Minibinder variants against the hydrogenase maturation factor HypA

The target is hydrogenase maturation factor HypA from Caldimicrobium; the sequence used here may be one domain of it.

Target sequence: MHEYSLFLSLLKIIEDQLKPFKNPRVSKAVLLIGEFSGIDLEYLKEVIKNFKRGTPLDRAEIIFEEEPLKVRCFSCGREGEPQENKALCPFCGSFEVKIIGGLDLILKTLEIEDEEGFSN

Starting binder sequence: QKELLDDFGLYVYFYNEDGERYFKGYLELSDGSTARLEYNIDKKTPKFRFDNIPFSEIRKIIKIFIKIFKKILLQ

Predicted starting complex, target first:
């Protein structure tokens, strides 16, 4: 399952950040979901709800935000959201653009608490 | 030590809130990303928040805050 694999990858990345702590938990995570990421948001929510138990995310406030497709134009230097799913600069119409957002799942915000202090 | 950490603002201060004492740290990188430490001195509990910080830098920033914490609060 694509969304389950995404959750496991996210969990691994988060757990690696928690290693300095004795009894860490995540209090808040903000996930930025790309419009063109291919992620089924409602299914991802269900995967997280069902599999977060017993992990550092167990009681975390998890917020989902959508990120629209965004391009940077090499011709005019401006950034914006292309129209009608066309990879063109919305300002000058150039096709010389780079996609800079809207393709991925991003962990935008991570809040960590620990009730027992640092491992060290 | 790292390029990202060579161009940052760092603020460290003590604060009292709701009858409890805090050690607070705030780090802002040149790209506008931020990291915050809020250590409750009375409960001995840390809280970190990272906004737009690359994963490779999170543990480095935690080490910076721990070093400052040990220098200020354990001496």
């Amino acid at each position: 399952m694509h969304e389950y694999s995404l959750f496991l990858s996210l969990l691994k990345i988060i757990e690696d950040q928690l290693k300095p702590f004795k009894n860490p938990r995540v209090s808040k995570a903000v996930l930025l979901i790309g419009e063109f990421s291919g992620i089924d948001l409602e299914y991802l929510k269900e995967v997280i709800k069902n599999f977060k138990r017993g992990t550092p995310l167990d009681r975390a406030e998890i917020i989902f935000e959508e990120e629209p497709l965004k391009v940077r134009c090499f011709s005019c230097g401006r950034e914006g959201e292309p129209q009608e799913n066309k990879a063109l600069c919305p300002f000058c119409g150039s096709f010389e653009v780079k996609i800079i957002g809207g393709l991925d799942l991003i962990l935008k915000t991570l809040e960590i608490e620990d009730e027992e202090g640092f491992s060290n | 030590q790292k390029e990202l950490l060579d161009d940052f603002g760092l603020y460290v201060y003590f604060y009292n809130e709701d009858g409890e004492r805090y050690f607070k740290g705030y780090l802002e990188l040149s790209d506008g990303s931020t990291a915050r430490l809020e250590y409750n001195i009375d409960k001995k509990t840390p809280k970190f928040r990272f906004d737009n910080i690359p994963f490779s830098e999170i543990r480095k920033i935690i080490k910076i805050f721990i070093k400052i914490f040990k220098k200020i609060l354990l001496q």

Nothing here has been measured in a lab: the structures are computed, and each effect is called from how a structure prediction model scores the interface.

The first variant pairs two swaps in the binder, threonine 45 to serine and isoleucine 58 to arginine. In the starting design, Thr45 sits on the edge strand and makes only slight contact with the target's Asp114 and Glu115, while Ile58, on the long helix, rests against the target's Gln17. When the two swaps are introduced, the complex with the target is predicted to be weaker, so the starting design remains the parent sequence. The model gives no pose it trusts, so the new contacts are unknown. A charged arginine may suit this spot less well than a greasy isoleucine, but the pair doesn't show which swap does the harm.

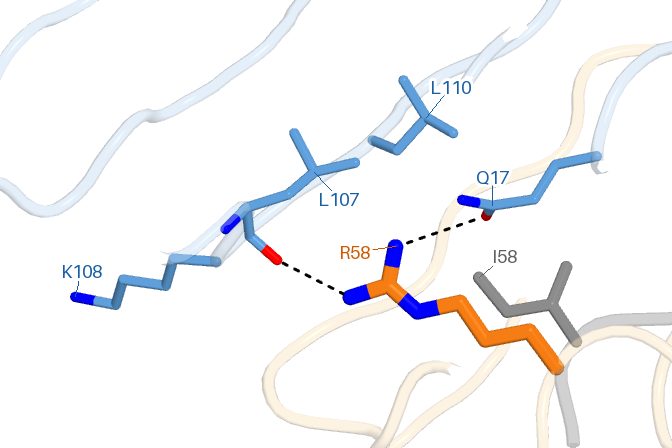
Close-up of isoleucine 58 to arginine, with the old side chain gray, the new one orange, and the target's Gln17, Leu107, Lys108 and Leu110 blue. In every panel, a dashed line is a polar contact in that particular model; the text counts only contacts that most of the models share.

Next come phenylalanine 50 to leucine and isoleucine 66 to leucine. Phe50 is on the binder's strand, where its backbone hydrogen-bonds with the backbone of the target's Leu110. Ile66, on the helix, lies against the target's Phe118. The double variant is predicted to bind the target far worse, and the parent sequence stays as it is. No reliable contacts can be read from the new model. All the residues involved are hydrophobic, so the swaps change shape and, at 50, remove an aromatic ring; that loss may matter, though the two effects can't be separated here.

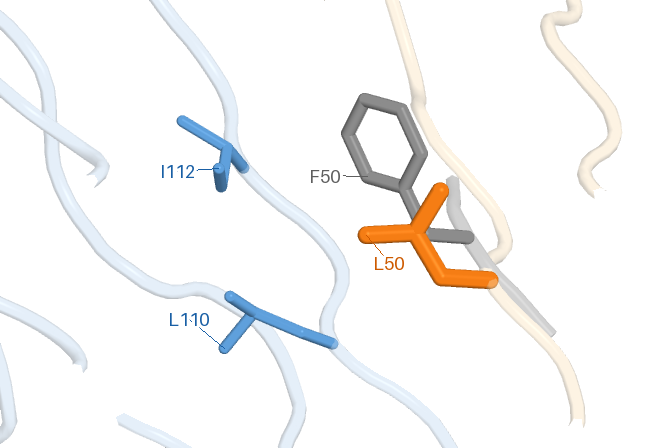
Close-up of phenylalanine 50 to leucine, with the target's Leu110 and Ile112 drawn.

Consider arginine 49 to tyrosine, a single swap on the same strand. Arg49 lies against the target's Thr109 and Glu111 and forms a salt bridge with Glu111, although the target's Lys28, which carries the same charge, is close by. Relative to the parent sequence, the affinity of this binder for the target is predicted to be much lower, and the swap is dropped. The model is too unsure of the complex to show what Tyr49 touches. The likely reason is charge: tyrosine is neutral and can't replace the salt bridge with Glu111.

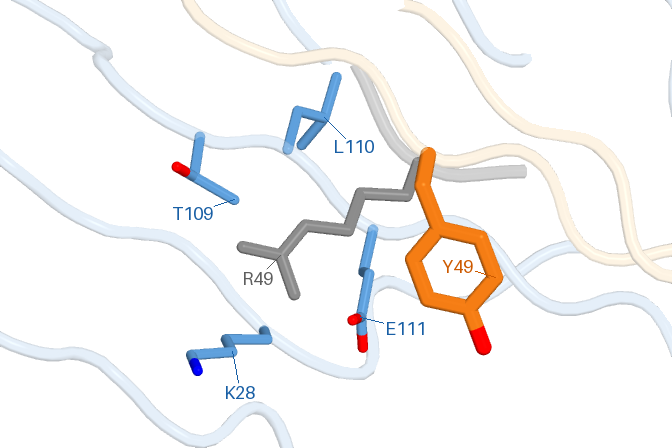
Close-up of arginine 49 to tyrosine, the variant laid onto the earlier design's pose, with the target's Lys28, Thr109, Leu110 and Glu111 drawn.

Arginine 49 to isoleucine is tried together with arginine 59 to methionine. Arg49 has the contacts just described, and Arg59, on the helix, rests against the target's Gln17. Under these two swaps, the predicted affinity of the binder moves downward, and the parent sequence is kept. The new contacts can't be read with any confidence. Both swaps exchange a positive charge for a greasy side chain, and losing the charge opposite Glu111 is a plausible cause, but Arg59 may contribute too.

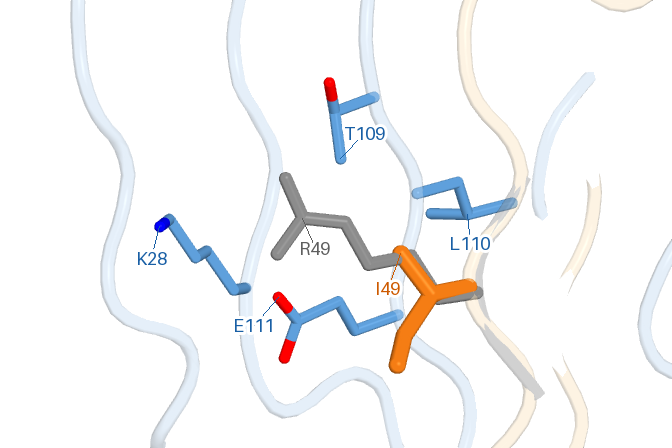
Close-up of arginine 49 to isoleucine, with the target's Lys28, Thr109, Leu110 and Glu111 drawn.

Another double variant combines arginine 49 to alanine with phenylalanine 50 to methionine. These neighbors on the binder's strand supply the salt bridge with the target's Glu111 and the backbone pairing with its Leu110. When both swaps are introduced, the complex is predicted to be far weaker, so neither is carried forward. The model does not settle on a dependable arrangement. Alanine is small and uncharged, so it has nothing to offer Glu111; how much the change at 50 adds is unclear.

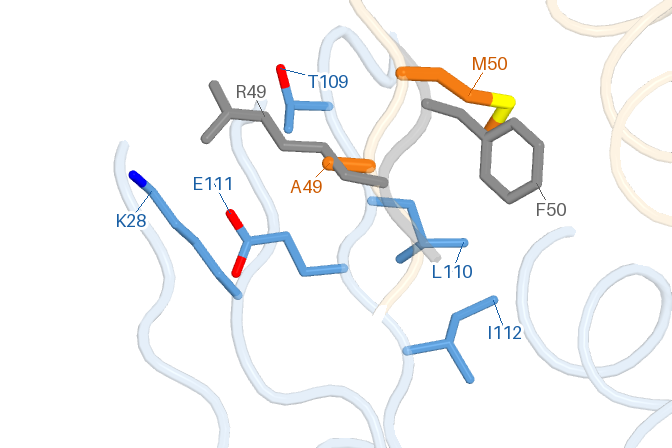
Close-up of arginine 49 to alanine and phenylalanine 50 to methionine, with the target's Lys28, Thr109, Leu110, Glu111 and Ile112 drawn.

Phenylalanine 50 to glutamine comes with isoleucine 66 to valine. As before, Phe50 pairs through its backbone with the target's Leu110, and Ile66 lies against the target's Phe118. This variant is predicted to bind the target far worse, and the parent sequence is unchanged. Its contacts remain undefined. Glutamine is polar where phenylalanine is greasy and aromatic, which looks like the more drastic change, while valine is only slightly smaller than isoleucine. That is a guess, since the two swaps arrive together.

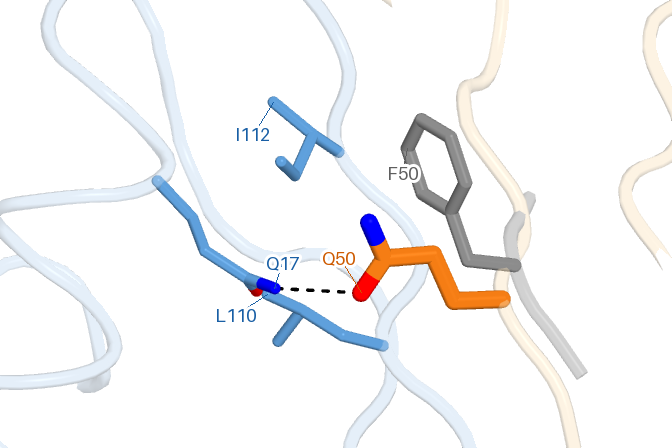
Close-up of phenylalanine 50 to glutamine, with the target's Gln17, Leu110 and Ile112 drawn.

Now consider serine 56 to glutamate with phenylalanine 69 to histidine, both on the binder's helix. Ser56 has no steady contact with the target, and Phe69, near the end of the chain, lies against the target's Phe118. Relative to the parent sequence, the affinity of this binder is predicted to be raised, and both swaps are carried into a new parent sequence. Glu56 still has no steady contact, and His69 still lies against Phe118. The contacts therefore don't explain the gain, nor do they say which swap brings it.

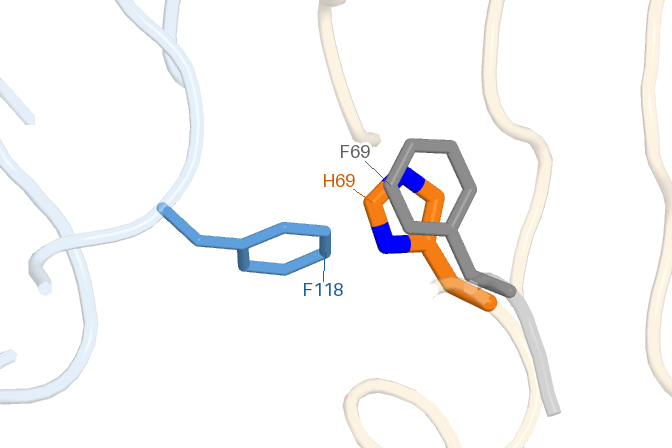
Close-up of phenylalanine 69 to histidine, with the target's Phe118 drawn.

On this new parent, arginine 49 to glutamate is combined with isoleucine 62 to methionine. Arg49 still forms its salt bridge with the target's Glu111, and Ile62, on the helix, sits against the target's Pro20 and Phe21. Under these swaps, the predicted affinity of the binder drops sharply, and the parent sequence stays. No contacts can be assigned with confidence. The swap at 49 reverses the charge, placing one acid near another, and repulsion from Glu111 probably outweighs any attraction to the nearby Lys28. The part played by Met62 can't be told apart.

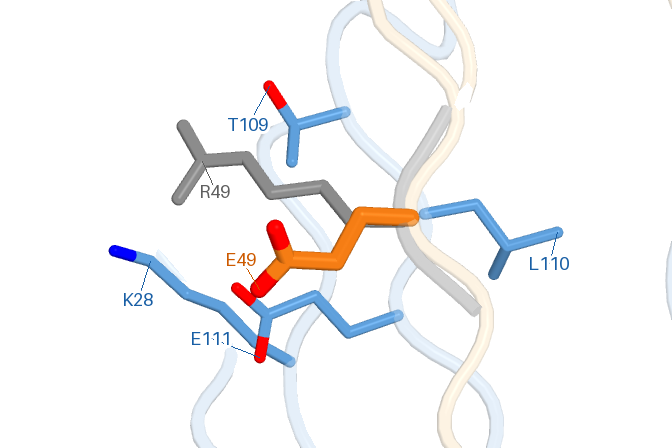
Close-up of arginine 49 to glutamate, the variant laid onto the earlier design's pose, with the target's Lys28, Thr109, Leu110 and Glu111 drawn.

Phenylalanine 48 to isoleucine is a single swap in the middle of the binder's strand. Phe48 rests against the target's Phe21 and Phe118, and its backbone hydrogen-bonds with the backbone of the target's Ile112. When the swap is introduced, the complex with the target is predicted to be tighter, and Ile48 joins the parent sequence. It keeps every one of those contacts. Isoleucine is smaller but still greasy, so it may simply fit better between the two target phenylalanines.

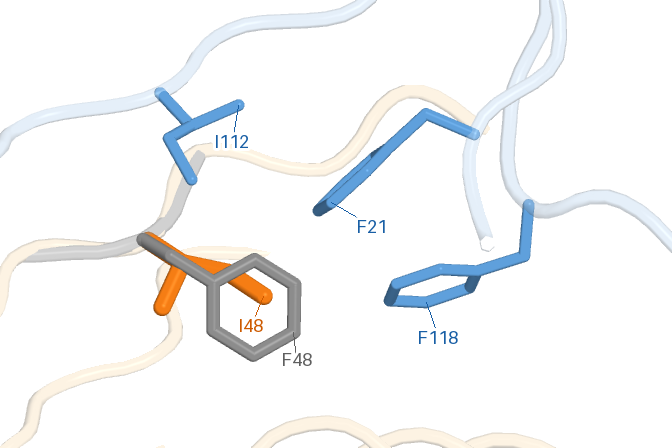
Close-up of phenylalanine 48 to isoleucine, with the target's Phe21, Ile112 and Phe118 drawn.

The next variant joins lysine 47 to alanine and isoleucine 66 to tryptophan. Lys47, on the strand, lies against the target's Glu111 and Glu113 and forms salt bridges with both; Ile66 touches the target's Phe118. The variant is predicted to bind the target far worse, and the parent sequence is kept. The model offers no contacts worth trusting. Alanine removes the positive charge that faces two acids, a likely source of loss, but the much bulkier tryptophan could also be at fault.

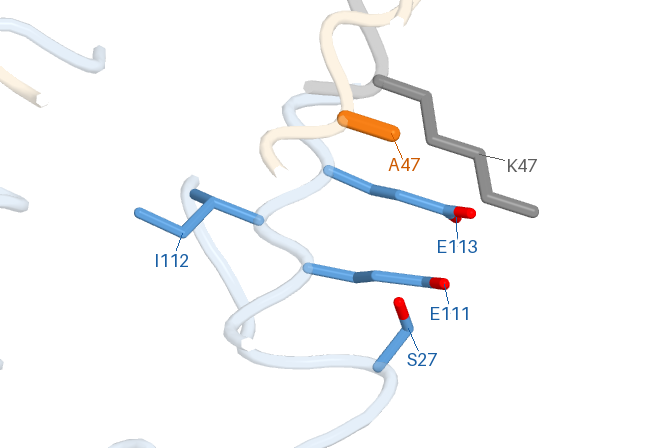
Close-up of lysine 47 to alanine, with the target's Ser27, Glu111, Ile112 and Glu113 drawn.

Phenylalanine 50 to leucine returns, this time alone. Phe50 still pairs through its backbone with the backbone of the target's Leu110. Relative to the parent sequence, the affinity of this binder is predicted to be much lower, and the swap is not kept. Where Leu50 ends up can't be read reliably. Because nothing else changes, the loss belongs to this swap in this parent. Leucine is greasy too, so the missing aromatic ring or its bulk may be what counts.

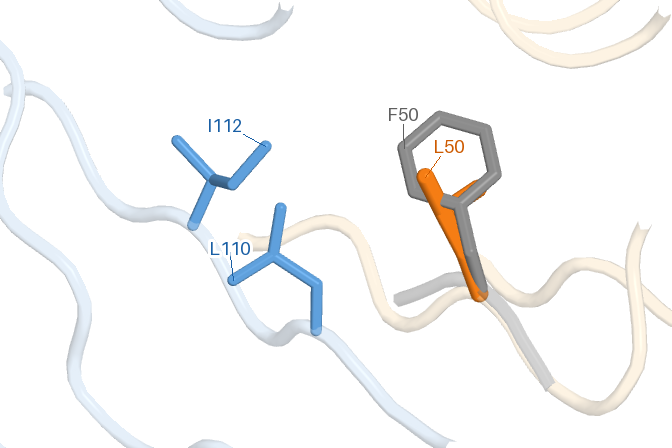
Close-up of phenylalanine 50 to leucine, with the target's Leu110 and Ile112 drawn.

Arginine 49 to aspartate is paired with arginine 59 to tyrosine. In the current parent, Arg49 lies against the target's Thr109 and Glu111, though a salt bridge is no longer seen. The side chain of Arg59 hydrogen-bonds to the backbone of the target's Asp16, its own backbone hydrogen-bonds to Gln17, and it rests on Pro20, with the like-charged Lys19 nearby. Under the two swaps, the predicted affinity falls a long way, and the parent sequence stands. The new contacts are unresolved. An acid at 49 would again face Glu111, which is probably unfavorable, while the effect of Tyr59 stays hidden.

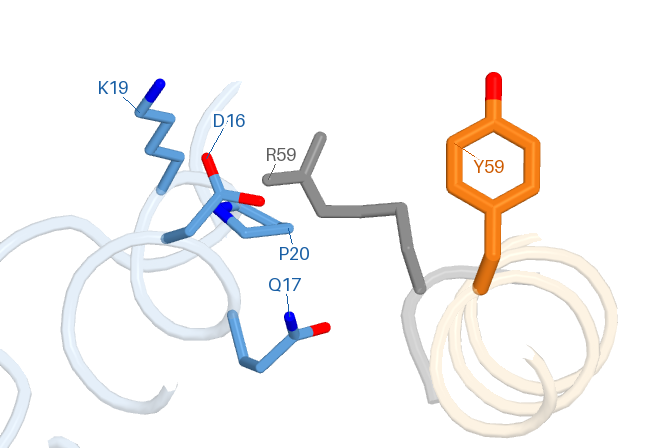
Close-up of arginine 59 to tyrosine, the variant laid onto the earlier design's pose, with the target's Asp16, Gln17, Lys19 and Pro20 drawn.

Histidine 69 to phenylalanine puts the original residue back at that position and changes nothing else. His69 lies against the target's Phe118. When phenylalanine is restored, the complex is predicted to be weaker, so His69 stays in the parent sequence. Phe69 touches Phe118 just as histidine does, so the contacts don't account for the difference. The comparison does show that histidine is preferred to phenylalanine here, perhaps because it is smaller or more polar.

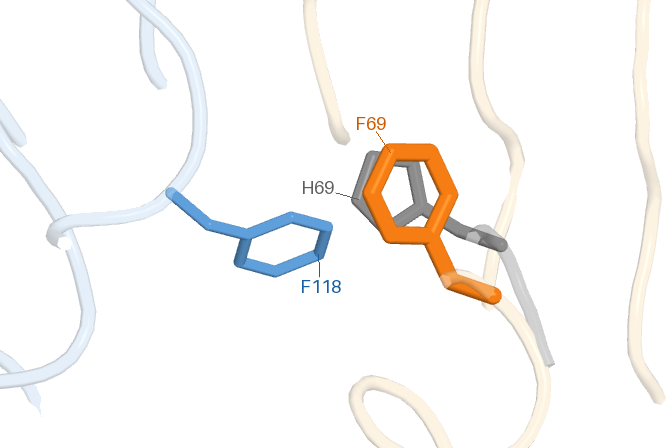
Close-up of histidine 69 to phenylalanine, with the target's Phe118 drawn.

Asparagine 52 to valine is a single swap in the loop that follows the strand. The backbone of Asn52 hydrogen-bonds with the backbone of the target's Lys108. This variant is predicted to bind the target far worse, and the parent sequence is retained. The model can't say whether the backbone pairing survives. The asparagine side chain has no listed contact of its own, so the contacts offer little explanation; a greasy valine may be poorly suited to a loop position that holds a polar residue.

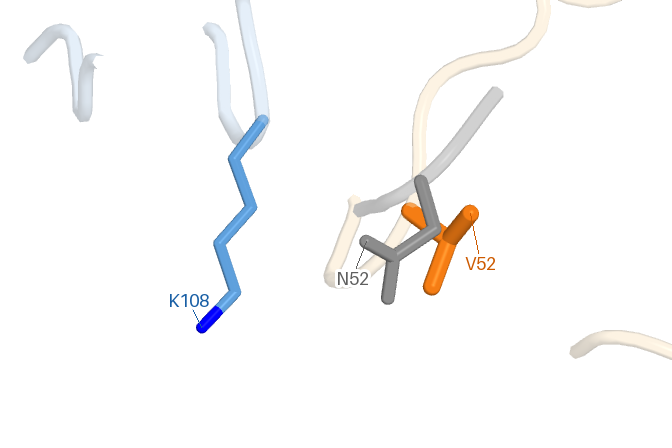
Close-up of asparagine 52 to valine, with the target's Lys108 drawn.

Consider proline 46 to serine together with arginine 49 to tyrosine. Pro46 sits against the target's Phe21, Asp114, Gly117 and Phe118, and its backbone pairs with that of Asp114. Arg49 lies against Thr109 and Glu111. Relative to the parent sequence, the binder's affinity is predicted to be much lower, and both swaps are left out. No firm contacts emerge. The same tyrosine at 49 was already costly alone in the starting design, so it may explain much of this; serine also gives up greasy surface, but its share is unknown.

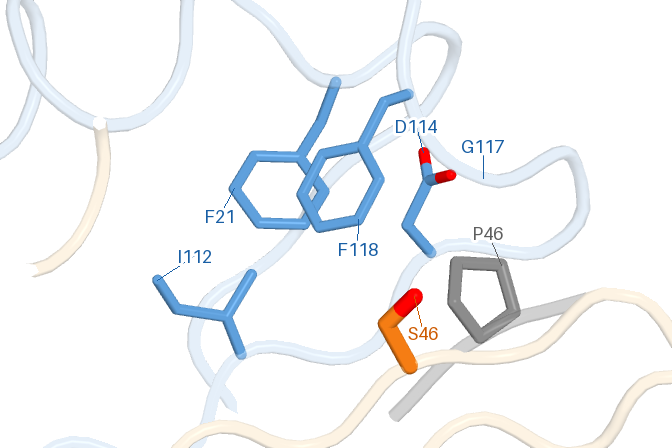
Close-up of proline 46 to serine, with the target's Phe21, Ile112, Asp114, Gly117 and Phe118 drawn.

Threonine 45 to serine is tried again, now with histidine 69 to valine. Thr45 rests against the target's Asp114 and Glu115, and His69 against its Phe118. Under these swaps, the predicted affinity of the binder moves upward, and both enter the parent sequence. The side chain of Ser45 now hydrogen-bonds to the backbone of Asp114 while still touching Glu115, and Val69 keeps its contact with Phe118. Elsewhere, the binder's Tyr39 loses its contact with Phe118, and Arg59 is no longer close to Lys19. The new hydrogen bond is a plausible help, but the smaller, greasy Val69 may matter as much.

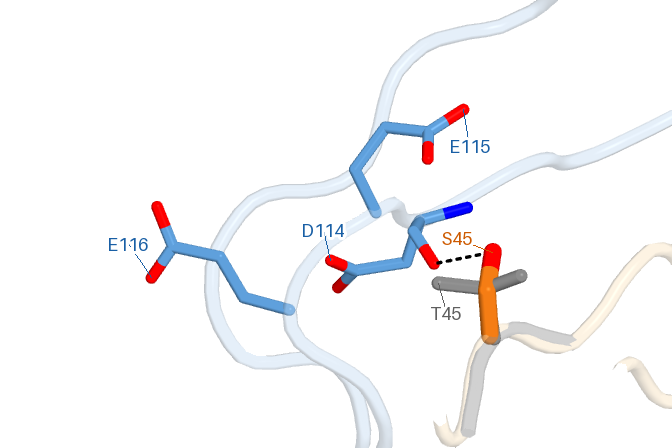
Close-up of threonine 45 to serine, with the target's Asp114, Glu115 and Glu116 drawn.

On this parent, glycine 9 to valine is combined with phenylalanine 50 to leucine. Gly9, on another strand of the binder, has no steady contact with the target, and Phe50 pairs through its backbone with Leu110. When both are introduced, the complex is predicted to be weaker, and the parent sequence remains. This time the pose is readable: Leu50 keeps the backbone pairing and also rests against Leu110, while Arg49 loses its contact with the target's Glu111. That loss next door may be part of the cost, though Val9 could also disturb the binder itself.

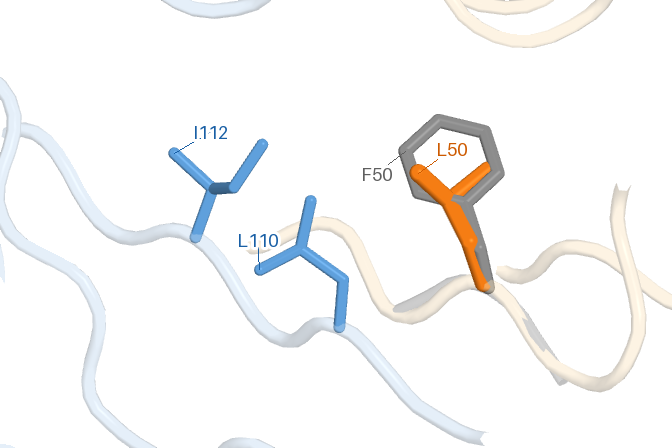
Close-up of phenylalanine 50 to leucine, with the target's Leu110 and Ile112 drawn.

Aspartate 7 to glycine and phenylalanine 55 to asparagine come next. Asp7 is in a loop with no steady target contact, and Phe55, at the start of the helix, lies against the target's Ile13. The double variant is predicted to bind the target worse, and neither swap is kept. Gly7 still touches nothing steadily. Asn55 stays against Ile13, and its backbone gains a hydrogen bond to Gln17. A polar side chain is probably a poorer partner for greasy Ile13 than an aromatic ring, but Gly7 can't be ruled out as a cause.

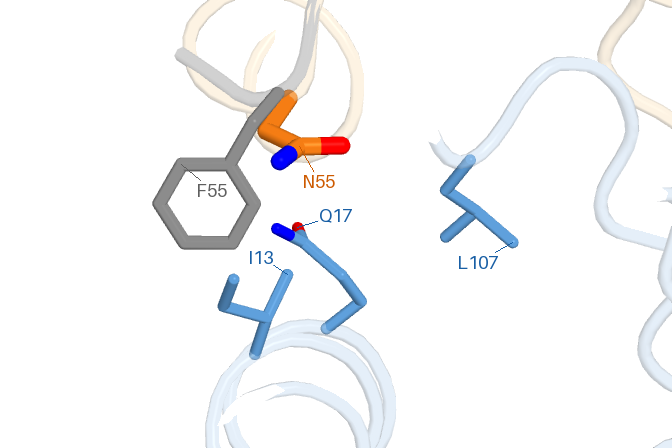
Close-up of phenylalanine 55 to asparagine, with the target's Ile13, Gln17 and Leu107 drawn.

Phenylalanine 50 to leucine also appears with isoleucine 58 to methionine. Phe50 has its backbone pairing with the target's Leu110, and Ile58 rests on the target's Gln17. Relative to the parent sequence, the affinity of this binder is predicted to be neither raised nor lowered to any clear degree, and the parent is kept. Leu50 holds the backbone pairing, and Met58 touches Leu107 and Leu110 as well as Gln17. The binder's Ile62 also gains contact with Gln17, while Arg59 comes near the like-charged Lys19. The longer, greasy methionine may offset the cost of Leu50, but Met58 is not tested alone.

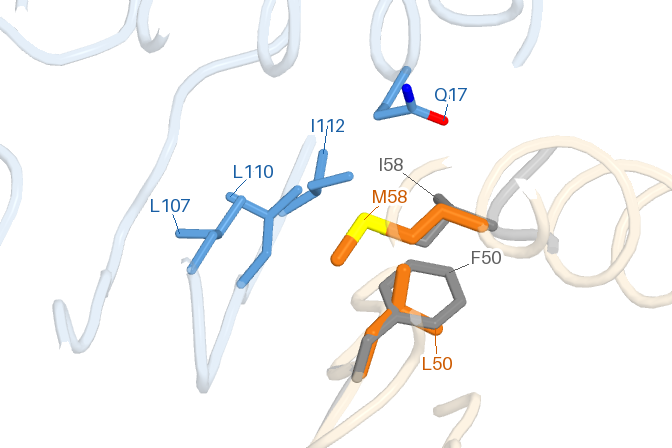
Close-up of phenylalanine 50 to leucine and isoleucine 58 to methionine, with the target's Gln17, Leu107, Leu110 and Ile112 drawn.

The best design overall is therefore the parent that carries Ser45, Ile48, Glu56 and Val69, and it is predicted to bind far better than the starting design.

Final binder sequence: QKELLDDFGLYVYFYNEDGERYFKGYLELSDGSTARLEYNIDKKSPKIRFDNIPFEEIRKIIKIFIKIVKKILLQ

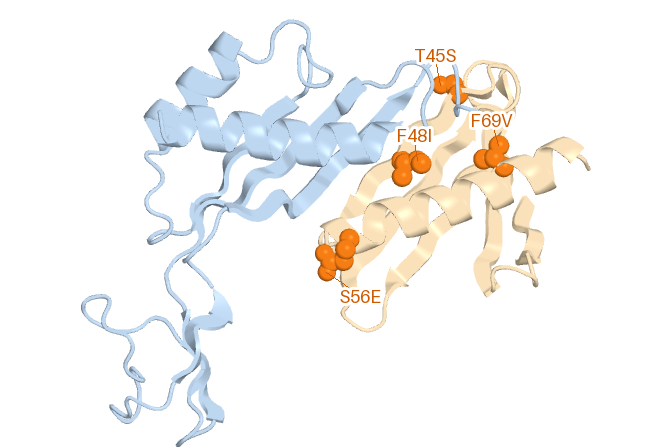
The whole final complex, with the target pale blue, the binder pale orange, and the side chains that differ from the start shown as orange spheres.

What this target wants, as far as the predictions go, is a binder strand running along its own strand from Lys108 to Asp114, with a helix covering Ile13, Gln17, Pro20, Phe21 and Phe118. On the binder's strand, the predictions favor positive side chains at 47 and 49, facing the target's acids. Position 49 is the clearer case: tyrosine alone is costly, and isoleucine, alanine, glutamate and aspartate all appear in weaker variants, though always with a second swap. The case for Lys47 rests on one double variant.

Position 48 wants a greasy side chain, with isoleucine favored over phenylalanine. Position 50 favors phenylalanine: leucine alone is costly, though beside Met58 it comes out about even, and methionine and glutamine are tried only in weaker pairs. Asparagine is worth keeping at 52, where valine does badly. Serine at 45 is in the best design, but its own effect is never isolated.

On the helix, greasy residues at 55, 58, 62 and 66 match the target's surface, though every test there is mixed with another swap. At 69, histidine beats phenylalanine, and valine appears in a further gain, so a smaller side chain against Phe118 seems the better bet. Above all, the predictions advise against placing acidic or neutral side chains opposite Glu111, and against giving up greasy contacts on the helix without a clear replacement.